The target is the DUF4864 domain-containing protein from Aminobacter carboxidus.

Target sequence: MRSAAIALMLLVLALPARADHFSIHEVQKTITEQITAFRSGDHARAYELSAPNVRENYPTLASYMALIKDSFQPIADARAFVFGPVDEINISTITQEVIIEGSDGGTYQAFYTLELQGDGVWRITGVTIQQANDRLI

Starting nanobody binder, numbered sequentially: QVQLVESGGGLVQAGGSLRLSCTASGRTFSLSPMAWFRQAPGKEREFLATVFLSSGSTYYMDSVKGRFTISRDKGKNTVYLQMDSLKPEDTAVYYCTAIEAGLFSSAYWGQGTQVTVSS

Co-folded model of the target and the binder:
Amino acid sequence: MRSAAIALMLLVLALPARADHFSIHEVQKTITEQITAFRSGDHARAYELSAPNVRENYPTLASYMALIKDSFQPIADARAFVFGPVDEINISTITQEVIIEGSDGGTYQAFYTLELQGDGVWRITGVTIQQANDRLI
Amino acid sequence: QVQLVESGGGLVQAGGSLRLSCTASGRTFSLSPMAWFRQAPGKEREFLATVFLSSGSTYYMDSVKGRFTISRDKGKNTVYLQMDSLKPEDTAVYYCTAIEAGLFSSAYWGQGTQVTVSS
Repeated sequence: MRSAAIALMLLVLALPARADHFSIHEVQKTITEQITAFRSGDHARAYELSAPNVRENYPTLASYMALIKDSFQPIADARAFVFGPVDEINISTITQEVIIEGSDGGTYQAFYTLELQGDGVWRITGVTIQQANDRLI
Repeated sequence: QVQLVESGGGLVQAGGSLRLSCTASGRTFSLSPMAWFRQAPGKEREFLATVFLSSGSTYYMDSVKGRFTISRDKGKNTVYLQMDSLKPEDTAVYYCTAIEAGLFSSAYWGQGTQVTVSS
């Protein structure tokens, strides 16, 4: 009698109720806001959406924007993008792939890593980017 | 403001083919990208493929590359997913998405169409 009731309730309540759906939306919101900030020229906002580790390595807005221009121009001038696979590394670390159309017409894969900060905001701790390899068979 | 309606799902045997359609209606600003996702029961949504309006470029996840083809009907806000060499693991609800070109967080989602691949 107790075992049957417990099993039924567990089956009804077995759905993961929370974490990945809400956190993924917050991660995607941070990424969208940063790409939007780059396109609108709001570089201070783009910098603010990076985590402290990024800001420690690039301690001025100018040094940060030099990195962006040197290595991440397809993100900074993105024409369009779509969210690809997401990987929840742990409760406070999520990796999100973003497929980007650059202003050059090229297709790029960007791999964002975000961490939940002490203030409850998900911030970008790292990005890698590569051109999609559709020219090779 | 934009509504996406998927169609073309159904039951098919392994090795078979299906063609999904997605038509956007409502305010018809340029849509880029348009994309397909799927979700199997108890699994997370999985990005499959996208097409960009300006470049015409397509991009596919490795799991479907060579088997699925995304295309877009010029002059219409319709995107297609041709699915060939279907496998039982392709069983899922398939969703179409679209983003208004040049805008931020305005991804639209369709209601989905069921694809079931029997062995």

All structures and binding outcomes here are computed predictions, not measurements.

Problem: Does the binder edit I99N leave predicted binding better or worse than in the starting design?

Solution: Far better, so this variant becomes the parent sequence, the best design so far, on which further edits are made. In CDR3, both isoleucine and asparagine only graze target F81. A small polar side chain may suit this loosely packed spot, but the contacts do not explain the gain.

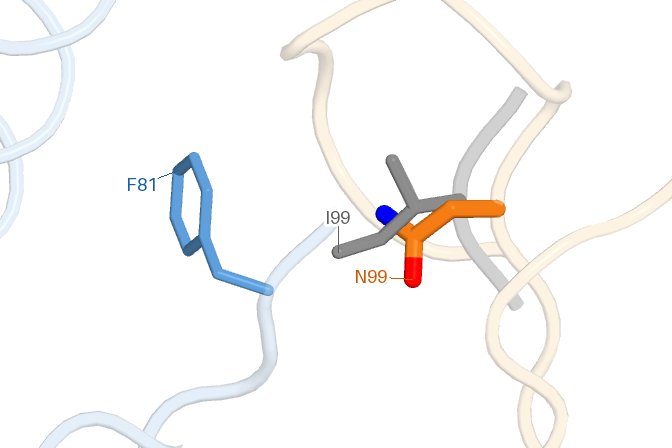
I99N beside target F81, with the old side chain gray, the new one orange and target residues blue. The close-ups each come from a single predicted structure, whose polar contacts are dashed; the text goes by what most predictions agree on, which may be fewer bonds.

Problem: True or false: the variant with S32N, F52Y, S54F and Y59L is predicted to bind about as well as the parent sequence.

Solution: False; it fares far worse. In CDR2, binder F52 originally rests on target A80, I99 and E101, while binder Y59 hydrogen-bonds to target E97 and Q109. The variant docks differently, with the edited residues meeting target A62, S63, A66, L67, D70 and S71. Disrupting the aromatic contacts may release the original site, though no edit is isolated.

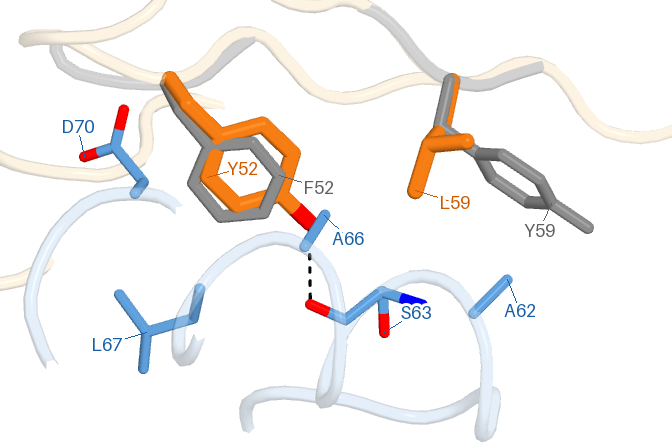
F52Y and Y59L near target A62, S63, A66, L67 and D70, with the old binder laid onto the new pose.

Problem: Suppose you might order the variant with T50V, F52V, S55H and G56L. Is it predicted to bind better or worse than the parent sequence?

Solution: Far worse, with no reliable docking arrangement. These CDR2 edits replace the threonine against target V82, the ring against target I99 and the serine bonded to target E101. Valine probably cannot fill the ring's space, and histidine and leucine may crowd the loop.

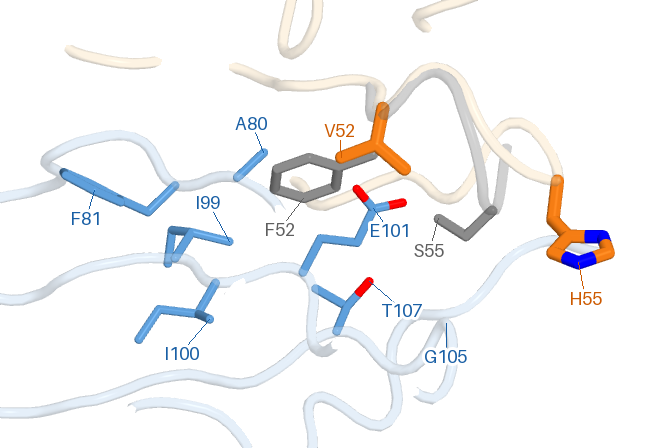
F52V and S55H laid onto the earlier pose, near target A80, I99, E101 and G105.

Problem: Are L53W, A101N and S105N together expected to enhance or reduce affinity?

Solution: They are expected to reduce it greatly. Binder W53 and N105 find no lasting partner, and binder N101 only brushes target R39 and R79. Despite some new contacts elsewhere, CDR2 loses packing against target R79 and G105 and a backbone hydrogen bond to target E101. The bulky tryptophan may unsettle its neighbours.

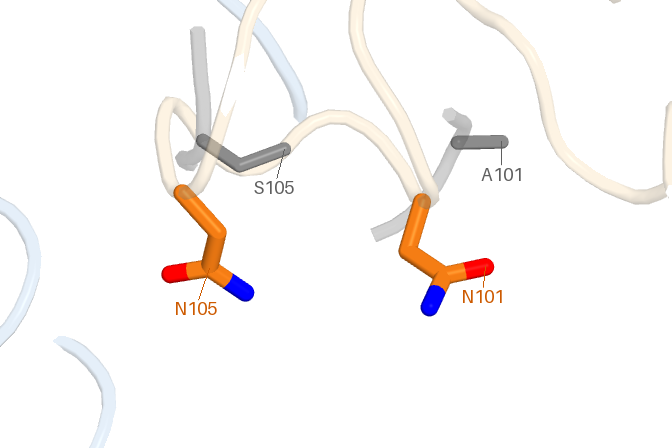
A101N and S105N, with no target residue close enough to draw.

Problem: Could P33A strengthen the binder's predicted hold on the target?

Solution: No, it likely weakens it sharply. The CDR1 proline lies against target F81, whereas alanine merely skims target V82. Binder F47 and T50 also lose their packing against that valine. In this parent sequence, proline's rigid ring may help seat the surrounding surface.

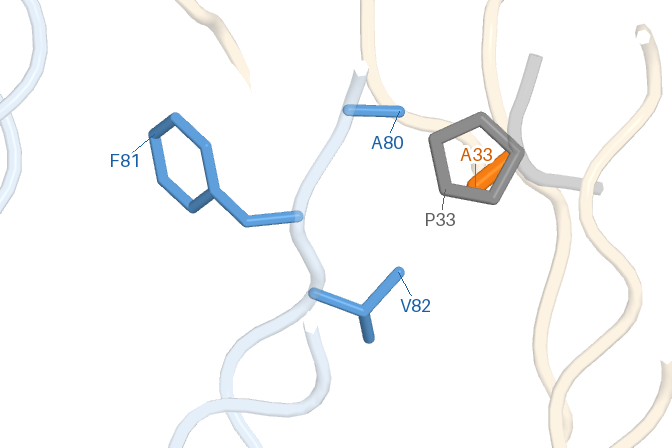
P33A beside target A80, F81 and V82.

Problem: Do S30G, A101N and L103P leave predicted binding better or worse than in the parent sequence?

Solution: Worse. In CDR3, binder N101 gains packing against target A80 and binder P103 lightly meets target T36, while binder position 30 stays out of contact. However, CDR2 packing against target R79 and G105 disappears, as does the contact between binder Y60 and target L136. These losses may outweigh the gains.

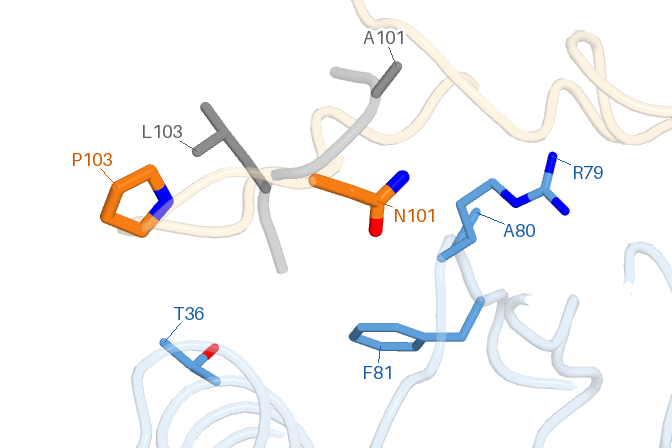
A101N and L103P near target T36, R79, A80 and F81, with the old binder laid onto the new pose.

Problem: True or false: adding F29S, A101N, L103P and S105N leaves predicted binding about level.

Solution: False; predicted binding is far better, and all four edits join I99N in the parent sequence. Two previously unengaged CDR3 positions now reach the target. The backbone of binder P103 hydrogen-bonds to target T36, while binder N105 lies against target F81 and bonds to its backbone. Binder S29 makes no lasting contact.

Proline may shape the loop so that asparagine's amide can reach its partner. That would fit the earlier steps in which either appears without the other, although the accompanying edits also differ.

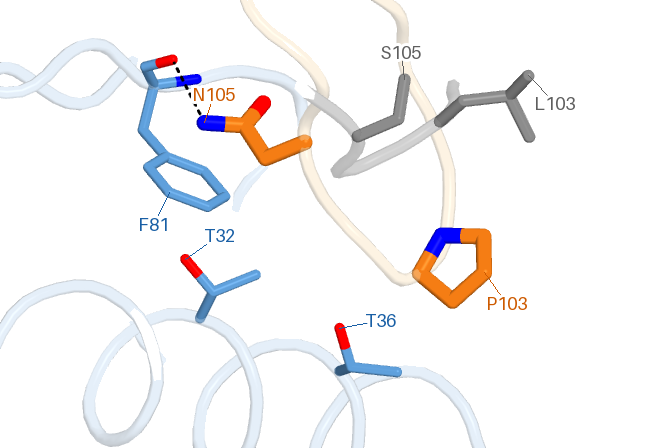
S105N and L103P beside target T32, T36 and F81.

Problem: You are considering a variant with P33A, F104Y and S106T. Should you expect better or worse binding?

Solution: Better; modelled binding improves, and all three edits are carried forward. Binder A33 gives up proline's packing against target F81 and V82, but binder F52 now reaches target F81 and binder Y59 reaches target T107. In CDR3, position 104 still only grazes target T32, and position 106 remains unengaged. Since P33A alone is harmful in the earlier step, the remodelled CDR3 or the accompanying edits may compensate.

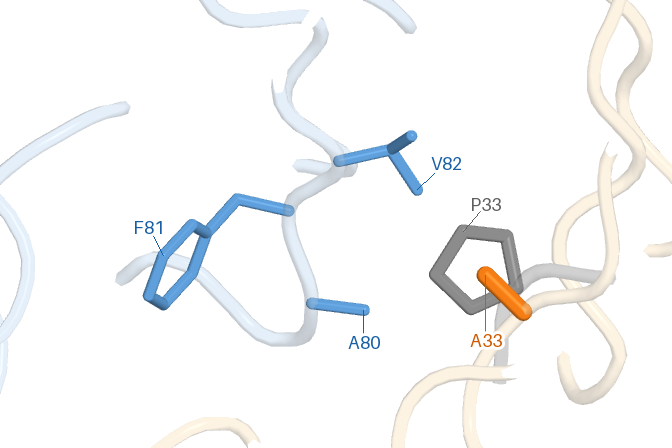
P33A near target A80, F81 and V82.

Problem: Is S55N expected to raise or lower affinity?

Solution: Neither, so the parent sequence keeps serine. Binder S55 hydrogen-bonds to target E101 through both backbone and side chain. Asparagine keeps a side-chain bond there and adds one to the backbone of target G105, while binder S54 picks up target E101. The exchange of polar contacts appears roughly even.

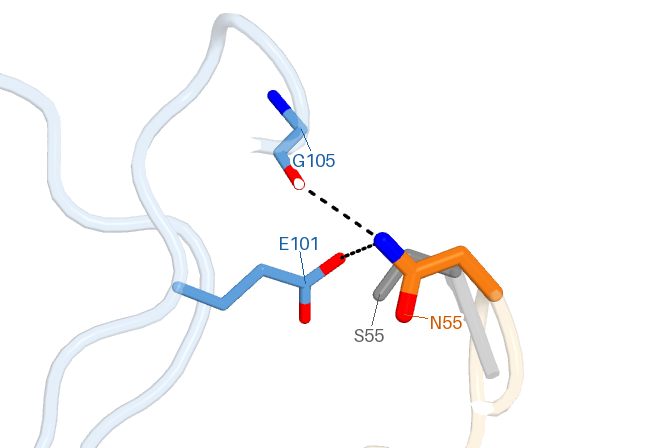
S55N beside target E101 and G105.

Problem: Could T50F, F52M and G102A boost predicted binding?

Solution: No, they likely reduce it greatly, and the complex cannot be placed with confidence. In the parent sequence, binder F52 spans target A80 to V82 and I99 to E101. Flexible methionine may cover these strands less well than a flat ring, while phenylalanine at binder position 50 may crowd target V82 and I99.

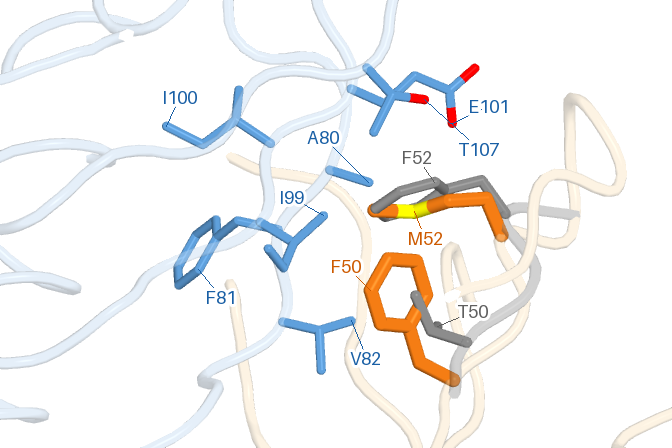
F52M and T50F near target A80, F81, V82, I99, I100 and E101.

Problem: Do A33W, A35Q and S57V make modelled binding better or worse?

Solution: Far worse, and no dependable pose emerges. The two CDR1 alanines sit in light contact with target V82, and binder S57 skirts target G105, T107 and D134. Light contact need not mean spare room: tryptophan and glutamine may be too large to fit against this strand.

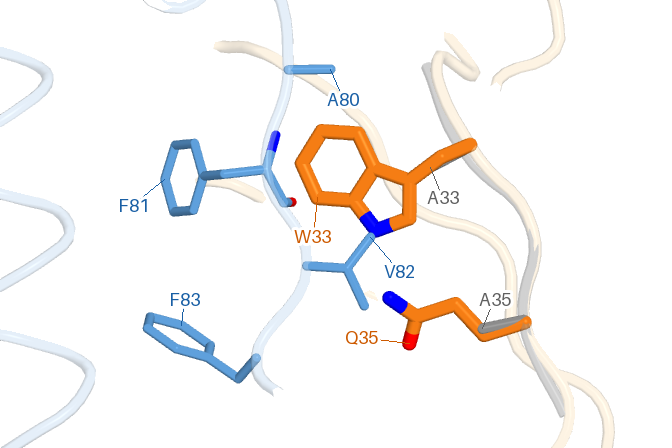
A33W and A35Q laid onto the earlier pose, near target A80, F81, V82 and F83.

Problem: True or false: the variant with S55H, T58K and N105E about matches the parent sequence in predicted affinity.

Solution: False; its predicted affinity is far lower. Binder H55 meets target R79 in place of serine's two bonds to target E101, and binder K58 has no stable partner. Binder E105 loses the bond to the backbone of target F81, perhaps because glutamate's side chain cannot donate a hydrogen bond. Binder P103 also lets go of target T36, so both CDR2 and CDR3 lose anchors.

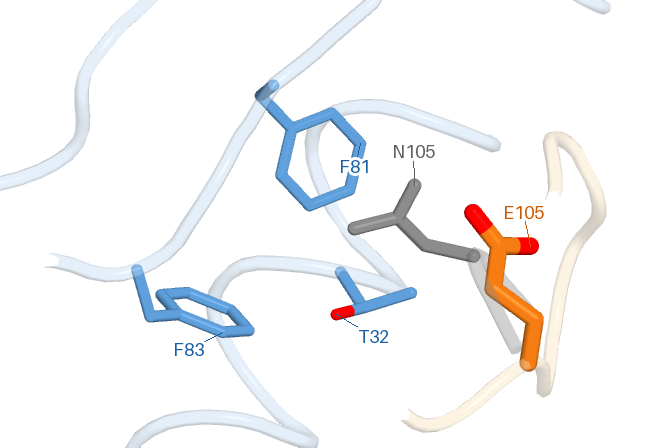
N105E beside target T32, F81 and F83.

Problem: Before ordering a variant with F52N, S54G and Y59V, would you predict better or worse binding?

Solution: Far worse; the prediction settles on no convincing complex. Both CDR2 rings that press on target I99 are gone, along with the tyrosine hydroxyl suited to bonding with target E97 and Q109. The shorter replacements probably cannot cover the same surface, and glycine may loosen the loop.

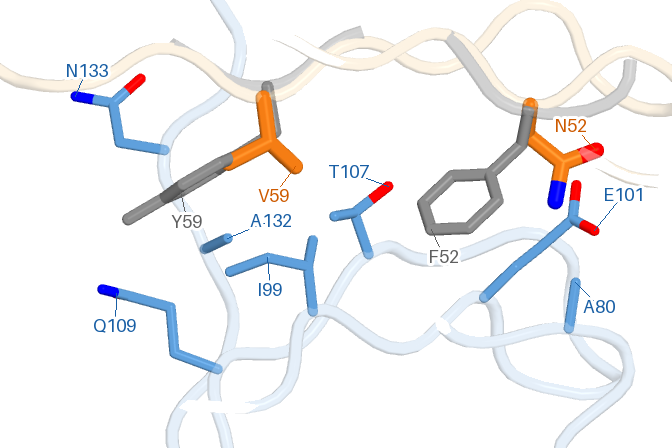
Y59V and F52N laid onto the earlier pose, near target A80, I99, E101, T107 and Q109.

Problem: Are N99I, N101A, P103L and N105S together expected to enhance or reduce affinity?

Solution: A large reduction is expected. Restoring these starting CDR3 residues removes the hydrogen bonds to target T36 and the backbone of target F81. Binder I99 now leans on target V82 and binder S105 still touches target F81, but this packing apparently cannot replace the polar contacts.

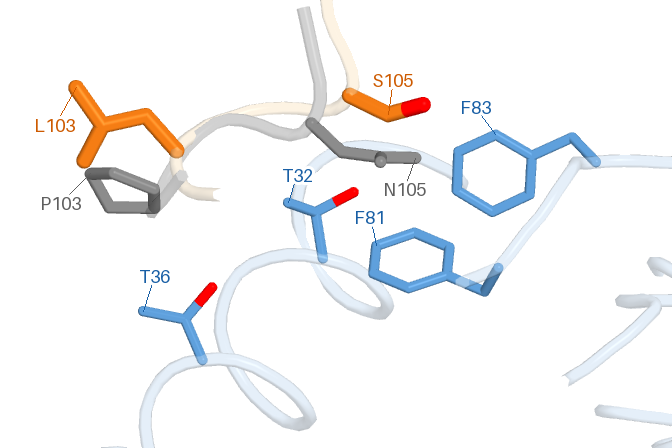
N105S and P103L beside target T32, T36, F81 and F83.

Problem: Could N99I, N101A, T106I and A107R tighten predicted binding?

Solution: No, it likely weakens. Binder R107 gains a hydrogen bond to target Q28 and binder I99 settles against target V82, while binder A101 loses only a faint contact with target R79. The contacts do not readily explain the decline, though it agrees with the first step's preference for asparagine at binder position 99.

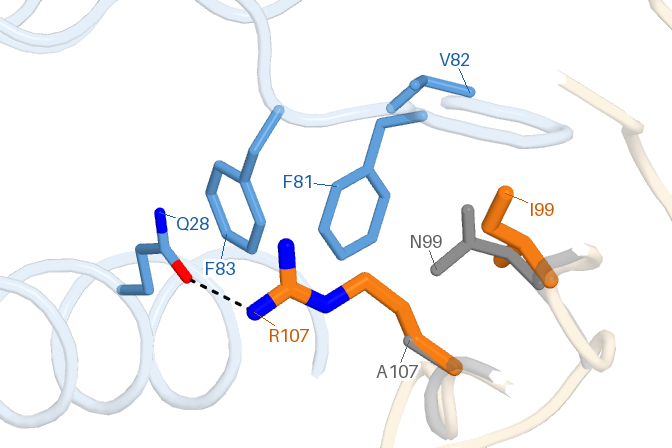
N99I and A107R near target Q28, F81, V82 and F83.

Problem: Do F52W, P103R, Y104D and N105M leave computed binding better or worse?

Solution: Far worse. The pose shifts, and binder W52 bonds to target T107 but keeps only target A80 and E101 from phenylalanine's broad footprint. CDR3 forms backbone bonds with target R79 and F81, yet loses its bond to target T36, and binder S55 loses both bonds to target E101. The larger ring, the rebuilt loop or both may displace the binder.

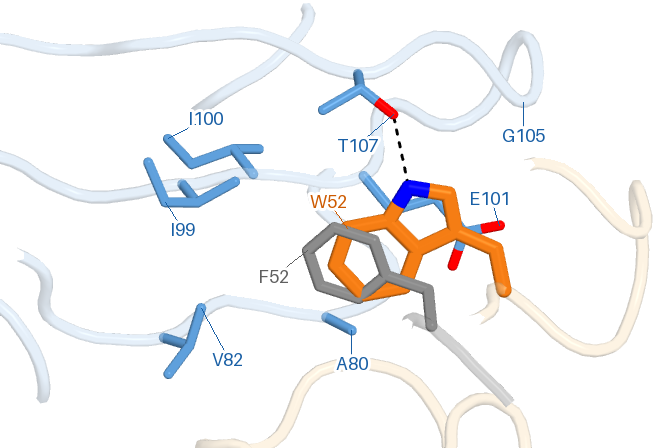
F52W near target A80, V82, I99, E101 and T107.

Problem: True or false: the N105S variant and the parent sequence are predicted to bind about equally.

Solution: False; the variant is predicted to bind far worse. Serine loses both the packing and the hydrogen bond at target F81, and only brushes target T32. Binder S55 and Y59 also each lose a hydrogen bond. This single edit isolates the value of binder N105: serine is polar too, but probably too short to do the same job.

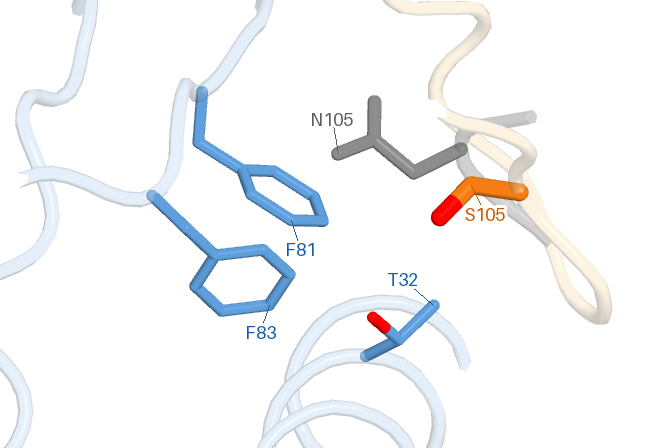
N105S beside target T32, F81 and F83.

Problem: You could order a variant with S32D, T58I and G102A. Is it expected to bind better or worse than the parent sequence?

Solution: Far worse. Binder D32 packs more closely against target A80, binder I58 loses a slight contact with target D134, and binder position 102 still grazes target R39. Elsewhere, hydrogen bonds to target T36 and E97 vanish, along with one to target E101. The added charge or the loss of a flexible glycine may strain the fit, but the effects cannot be separated.

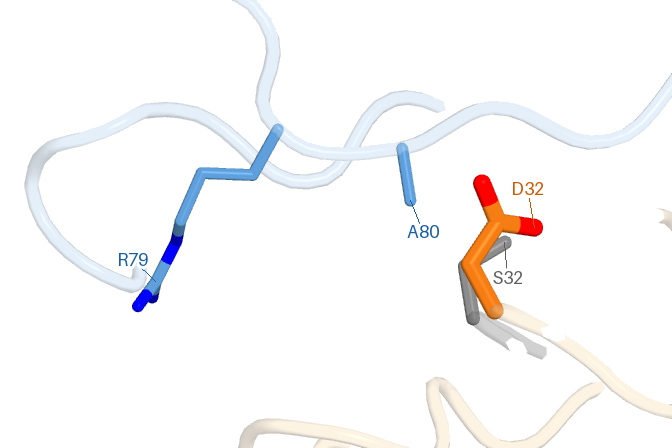
S32D beside target R79 and A80.

The best design overall carries F29S, P33A, I99N, A101N, L103P, F104Y, S105N and S106T, and is predicted to bind far better than the start, in a confidently modelled complex.

Final sequence: QVQLVESGGGLVQAGGSLRLSCTASGRTSSLSAMAWFRQAPGKEREFLATVFLSSGSTYYMDSVKGRFTISRDKGKNTVYLQMDSLKPEDTAVYYCTANENGPYNTAYWGQGTQVTVSS

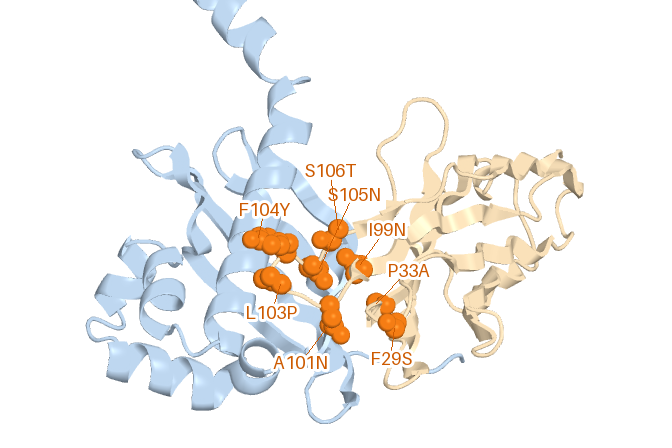
The whole final complex, with the target pale blue, the binder pale orange and side chains that differ from the start as orange spheres.

The predictions favor a binder that covers the target's strands with aromatic rings and secures them with hydrogen bonds. In CDR2, that means phenylalanine at 52 across target A80 to V82 and I99 to E101, tyrosine at 59 reaching target E97 and Q109, and serine or asparagine at 55 beside target E101. Neither ring is edited alone, so their importance is inferred. Binder framework residues F47 and M61 add nonpolar packing around target P85.

In CDR3, single edits support asparagine at 99 and at 105, the latter bonding to the backbone of target F81. Proline at binder position 103, whose backbone meets target T36, appears to support that arrangement.

The predictions argue against replacing the CDR2 rings or shortening binder N105. With less certainty, because the edits come in groups, they also disfavor bulk at binder positions 33, 35 and 50, histidine at 55, and glutamate or methionine at 105.